# Reading a nanobody's interface with MerR

A tyrosine stands on one helix of the regulatory protein MerR from Pseudonocardiaceae, with an arginine next door and leucines and isoleucines nearby. What should a nanobody offer a site that is both charged and oily?

The target sequence: MINRRLLTTGELAEVLGISRGTLNRYVRQGLLVPTETTLRGHRRWNVEDVRRQIAEIRQRESSGE

The starting nanobody: QVQLQESGGGLVQAGGSLRLSCTTSGRTDDVDIVSWFRQAPGEEREFVGAIFKIDSETYYADSVKGRFTISRDNAKNTFYLQMNSLKTEDTAVYYCAAGVGFRGSRREEDYAYWGQGTQVTVSS

Predicted complex (target, then binder):
Amino acid sequence: MINRRLLTTGELAEVLGISRGTLNRYVRQGLLVPTETTLRGHRRWNVEDVRRQIAEIRQRESSGE
Amino acid sequence: QVQLQESGGGLVQAGGSLRLSCTTSGRTDDVDIVSWFRQAPGEEREFVGAIFKIDSETYYADSVKGRFTISRDNAKNTFYLQMNSLKTEDTAVYYCAAGVGFRGSRREEDYAYWGQGTQVTVSS
């Protein structure tokens, strides 16, 4: 079930309306984690997983007042 | 570096509407949040609202909630502040500002880049 709606980094960037460079920065900073990585190191993304990660970050920061 | 430029300010009657634009340029990959602030003469700069680039989530000051809406044009690196039901107390210079991270902030010191401002005047 790993191939369901998996996007490349470029495709995810288009869906989110940000550049590939911005998305790569989020990965380097540990703000987002790819759904999986291919053997050659290419990142693959599920959009629902990405949206869940963003929501978790905001919930955690809100709680840490 | 990131450059921001506001436009769309002007004179409007109370009860009217106005839309401001903020165009971002330069190293826009370093921007995660765009915000609007305003400052009336002799007053401190006041948070108005903000939008996250990654998912377009927004948050607003209580004084403008329900009247102002922030949106983004993905194709142009342009952010909008739609101001409806304007009141004379909305008269101010409006600034857009840019910051980093996913933590929402209402404090001006958390935004690194600023535009020069556009005047909005609401007459009764």

Numbering runs sequentially along each chain, with no antibody scheme applied. Our tyrosine is the target's Y26, and at the start all three binding loops reach it: D32 from CDR1, I54 from CDR2 and F102 from CDR3. However plausible they look, the structures and binding effects here are computed, not measured.

## 1. D29H

After D29H, does the nanobody bind MerR more or less avidly?

Prediction: Less avidly, it seems. The binder's D29, in CDR1, hydrogen-bonds to target S19 and T22, while its backbone bonds to T22 and R25. The mutant cannot be placed reliably, but a histidine ring may be too bulky for this polar niche.

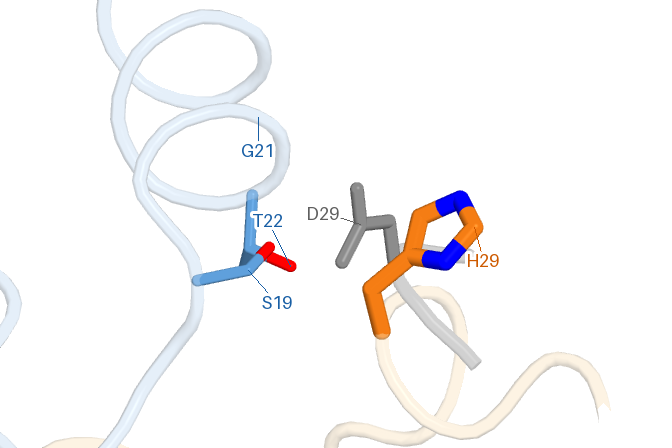
D29H, with the old side chain in gray, the new one in orange, and target S19, G21 and T22 in blue. Throughout, dashed lines are the polar contacts of just the one model drawn; some don't hold up in repeat predictions, and the text doesn't count them.

## 2. D29H/F52W

True or false: D29H/F52W strengthens binding to MerR.

Prediction: False; binding gets weaker. The added mutation enlarges the CDR2 ring that rests against target R58. With no trustworthy structure, we can say only that tryptophan fails to rescue the histidine.

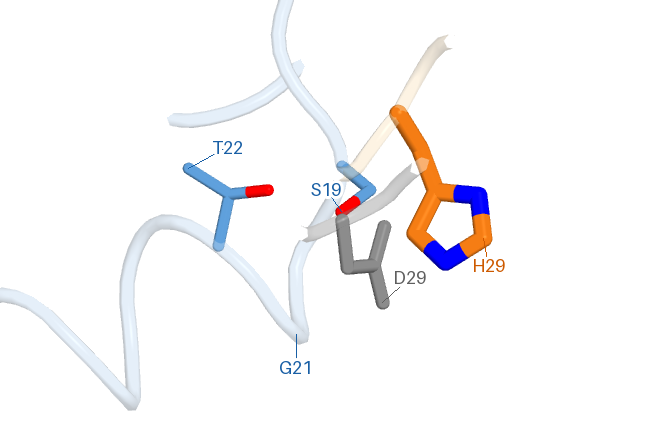
D29H in the double mutant, near target S19, G21 and T22.

## 3. R103K

Might the R103K mutant be expected to bind more poorly?

Prediction: No; binding should be similar. In CDR3, arginine lies against target E61, and lysine touches both E61 and E65. Either puts a positive charge near this acidic tail, which may explain the tie. We keep the starting design.

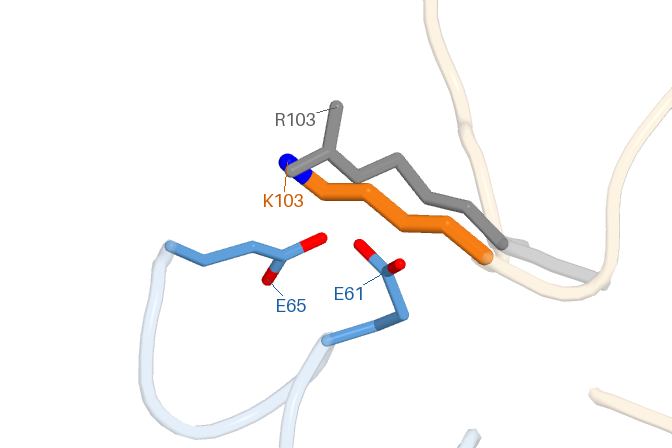
R103K beside target E61 and E65.

## 4. D29Y

Does D29Y give better affinity than the best design so far?

Prediction: No, poorer affinity. The new contacts are uncertain, but a second ring has now fared badly in place of the aspartate. Target S19 and T22 probably need a compact hydrogen-bonding partner.

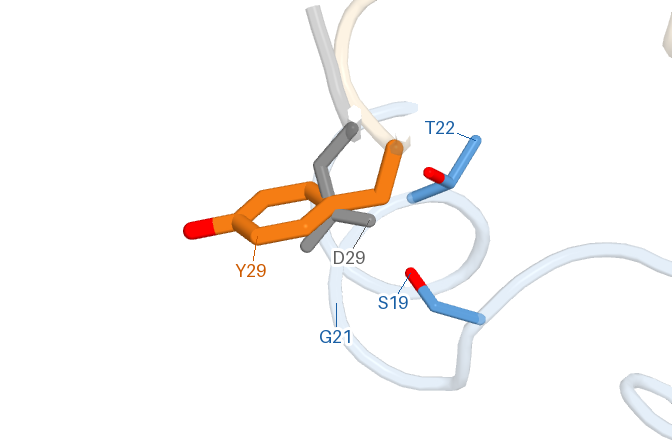
D29Y, overlaid on the earlier design's pose, with target S19, G21 and T22.

## 5. D32W

With D32W in place, is binding more or less avid?

Prediction: Less avid, apparently. The binder's D32 forms a salt bridge with target R25 and both hydrogen-bonds to and leans on Y26. No clear binding arrangement emerges for tryptophan, which lacks the charge and may crowd the site.

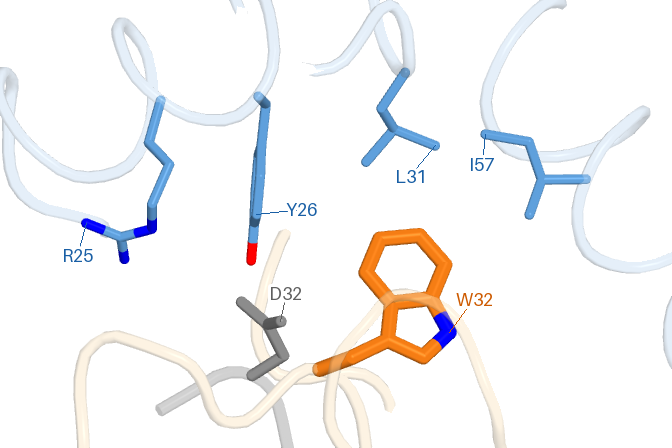
D32W among target R25, Y26, L31 and I57.

## 6. D30Y/F52W

True or false: D30Y/F52W tightens the hold on MerR.

Prediction: False; the hold weakens. Beforehand, D30 in CDR1 only grazes target R25, and the binder's F52 lies against R58. The mutant's position is unresolved, and this pair alone cannot tell us which mutation costs more.

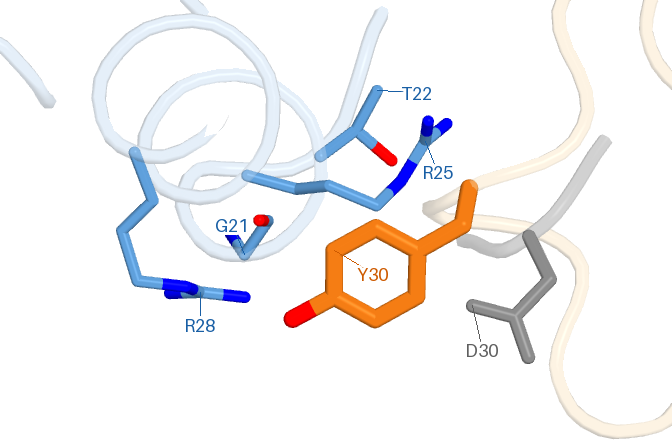
D30Y, superimposed on the earlier design's pose, with target G21, T22, R25 and R28.

## 7. D29N/G104Y

Should we expect D29N/G104Y to bind more poorly?

Prediction: No; it should bind better. Asparagine, neutral but about the size of aspartate, keeps the hydrogen bonds to target S19, T22 and R25. Position 104 in CDR3 makes no lasting contact before or after. Elsewhere, binder D30 gains a salt bridge to target R25, and binder F102 now reaches target L32 and I54.

The loops may be settling more snugly, though we cannot credit either mutation alone. Both are carried forward.

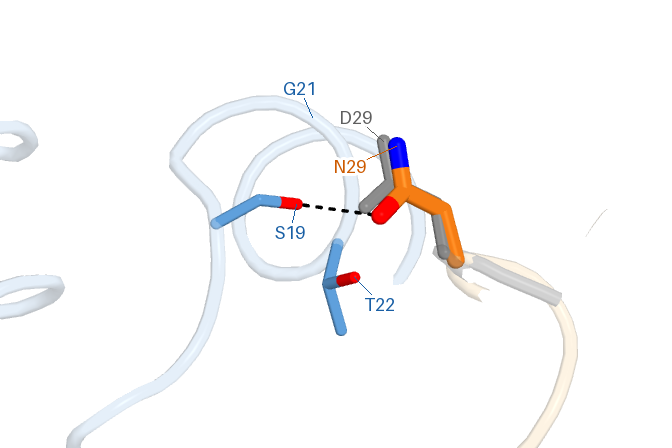
D29N beside target S19, G21 and T22.

## 8. N29Y/I54M

Does N29Y/I54M improve on the affinity of the best design so far?

Prediction: No, affinity is far poorer. A ring again replaces the small partner of target S19 and T22. Meanwhile, flexible methionine replaces the branched CDR2 isoleucine that nestles against L16, Y26 and the target's own I54. Either could hurt, and no dependable structure tells us more.

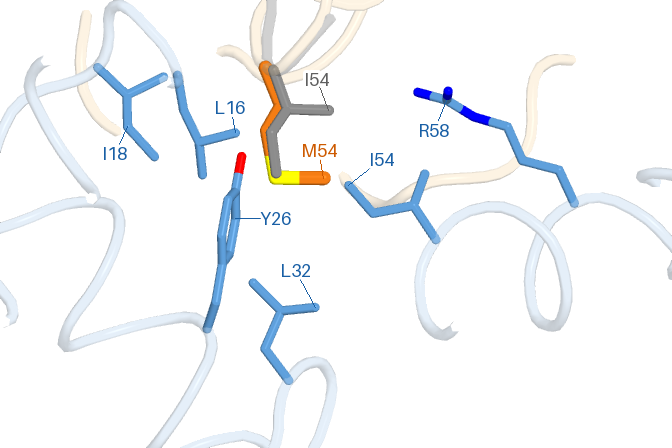
The binder's I54M among target L16, I18, Y26, L32, I54 and R58.

## 9. D32E/D55G

After D32E/D55G, is MerR bound more or less avidly?

Prediction: Much less avidly, it seems. Both aspartates make salt bridges, D32 to target R25 and D55, in CDR2, to target R58. Glutamate may overreach, and glycine removes the charge altogether. The mutant finds no convincing placement, and the two effects remain entangled.

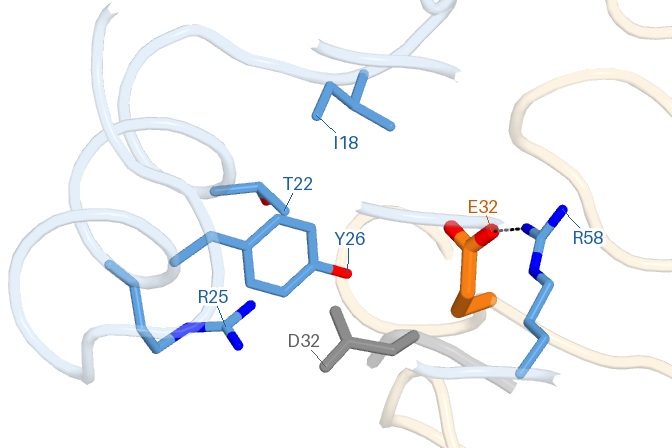
D32E with target I18, T22, R25, Y26 and R58.

## 10. I54Y

True or false: I54Y in the nanobody strengthens binding.

Prediction: False; binding gets far weaker. The isoleucine fits an oily patch formed by target L16, Y26 and I54. We cannot say where tyrosine sits, but it is plausibly too large, and too polar at its tip.

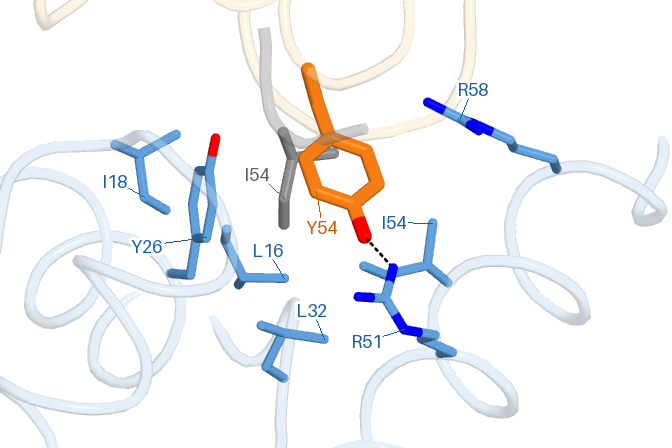
The binder's I54Y among target L16, I18, Y26, L32, R51, I54 and R58.

## 11. F102L

Might F102L be expected to weaken binding?

Prediction: No; this mutant should bind better. Leucine keeps the CDR3 contacts with target Y26, L31, L32 and I57, and the backbone hydrogen bond to R58, while giving up target I54. Around it, binder I54 gains target I18, binder E57 forms a salt bridge with target R58, and binder Y104 settles against that same arginine.

A smaller hydrophobic side chain perhaps lets its neighbors draw closer. F102L joins the best design so far.

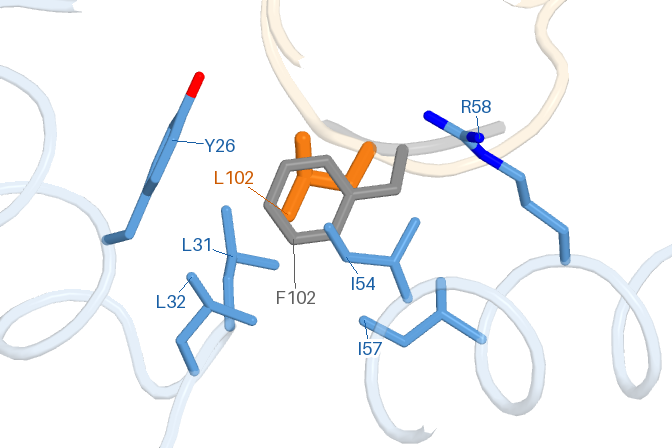
F102L against target Y26, L31, L32, I54, I57 and R58.

## 12. D32Q

Does D32Q give higher affinity than the best design so far?

Prediction: No, much lower affinity. Glutamine can hydrogen-bond, but it is longer than aspartate and cannot form the salt bridge to target R25. Its contacts are undetermined, yet polarity alone appears insufficient here.

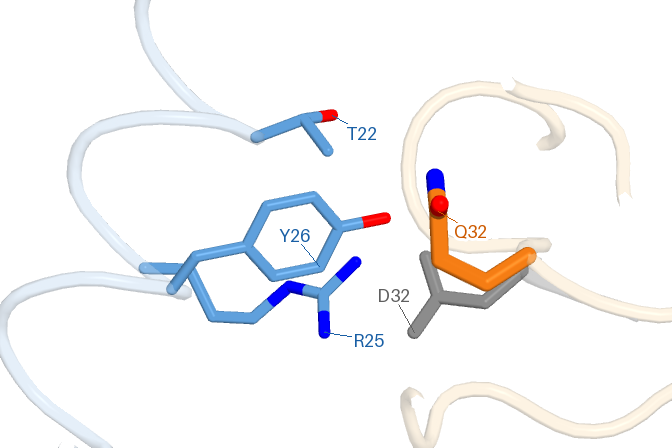
D32Q, laid over the earlier design's pose, with target T22, R25 and Y26.

## 13. D30Y

After D30Y alone, does the nanobody bind more or less avidly?

Prediction: Apparently neither; binding looks unchanged. In the best design so far, D30 is back to brushing target R25, and tyrosine rests more fully against it to no evident benefit. We keep the aspartate. This casts suspicion on F52W in mutant 6, although the background differs.

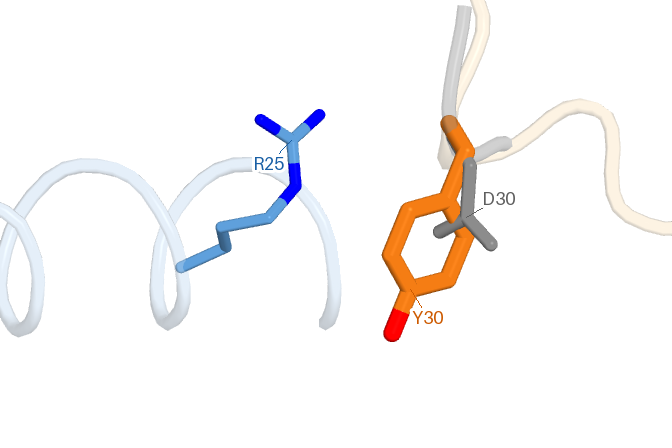
D30Y beside target R25.

## 14. L102T

True or false: L102T makes binding stronger.

Prediction: False; it becomes far weaker. Threonine still touches target L31 and I57 and adds a hydrogen bond to E61, but loses Y26, L32 and the backbone bond to R58. Binder I54 also leaves target L16, and binder E57 loses its salt bridge to R58. A short, polar side chain probably underfills this hydrophobic hollow.

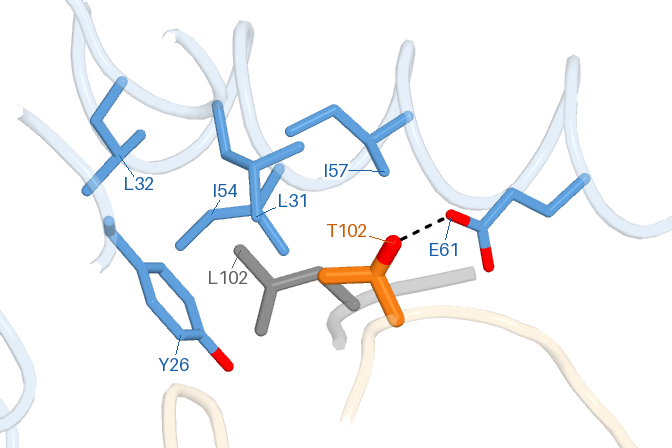
L102T with target Y26, L31, L32, I54, I57 and E61.

## 15. V100Q

Would you expect the V100Q mutant to bind more poorly?

Prediction: No; it should bind better. Valine at this CDR3 position has no persistent contact, whereas glutamine just reaches target R25 and Q29. A longer, polar side chain may suit that rim, though such faint contacts hardly explain the gain. We carry V100Q forward.

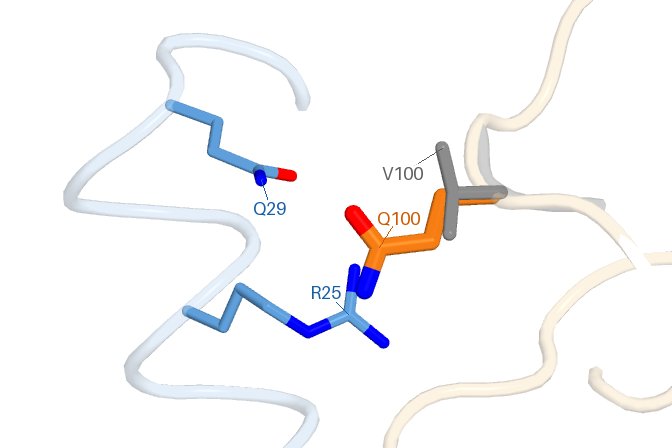
V100Q near target R25 and Q29.

## 16. D32Y

Does D32Y beat the best design so far on affinity?

Prediction: No, affinity is far poorer. Tyrosine cannot replace the salt bridge to target R25, and no credible bound arrangement appears. Every replacement tried here is bigger than aspartate, suggesting that the spot beside target Y26 suits a short acid.

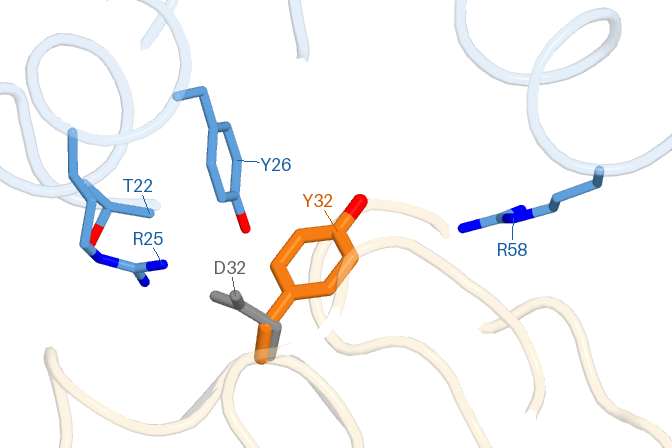
D32Y, placed on the earlier design's pose, with target T22, R25, Y26 and R58.

## 17. F52S/R106G

After F52S/R106G, is binding more or less avid?

Prediction: Much less avid, it seems. Serine trades the ring's broad contact with target R58 for a hydrogen bond, and glycine gives up a glancing CDR3 contact with target E65. Lost packing or a floppier loop could be responsible; neither mutation is tested alone.

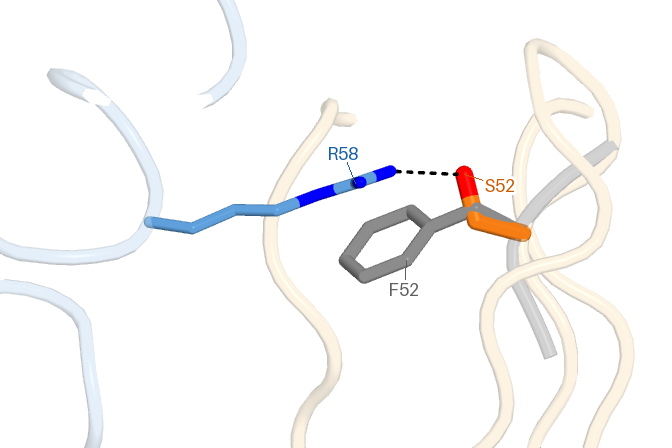
F52S beside target R58.

## What does MerR want from a binder?

The best design overall is mutant 15, carrying D29N/V100Q/F102L/G104Y. It is predicted to bind far better than the start, with moderate confidence in the modelled interface.

Its sequence: QVQLQESGGGLVQAGGSLRLSCTTSGRTNDVDIVSWFRQAPGEEREFVGAIFKIDSETYYADSVKGRFTISRDNAKNTFYLQMNSLKTEDTAVYYCAAGQGLRYSRREEDYAYWGQGTQVTVSS

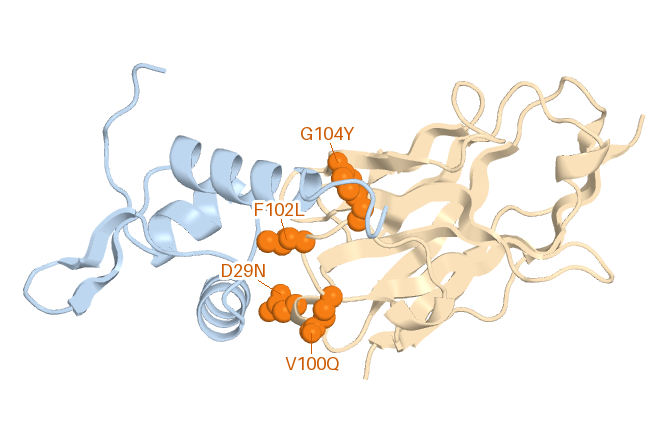
The final complex, with the target pale blue, the binder pale orange and side chains that differ from the start as orange spheres.

The predictions favor medium-sized, branched hydrophobic side chains around target Y26. The binder's I54 covers target L16, I18, Y26 and I54, while its L102 covers Y26, L31, L32 and I57.

On either side, they favor short acids facing arginines: binder D32 for target R25 and, less certainly, binder D55 for target R58, which the binder's F52, E57 and Y104 also flank. They prefer a small hydrogen-bonding residue at binder position 29, near target S19 and T22, and glutamine over valine at 100. Positions 30 and 103 each tolerate the one alternative tried.

What should we avoid in the binder? The predictions argue against rings at 29, anything larger than aspartate at 32, tyrosine at 54 and a small polar residue at 102. They also suggest caution in replacing F52, though that evidence comes only from double mutants.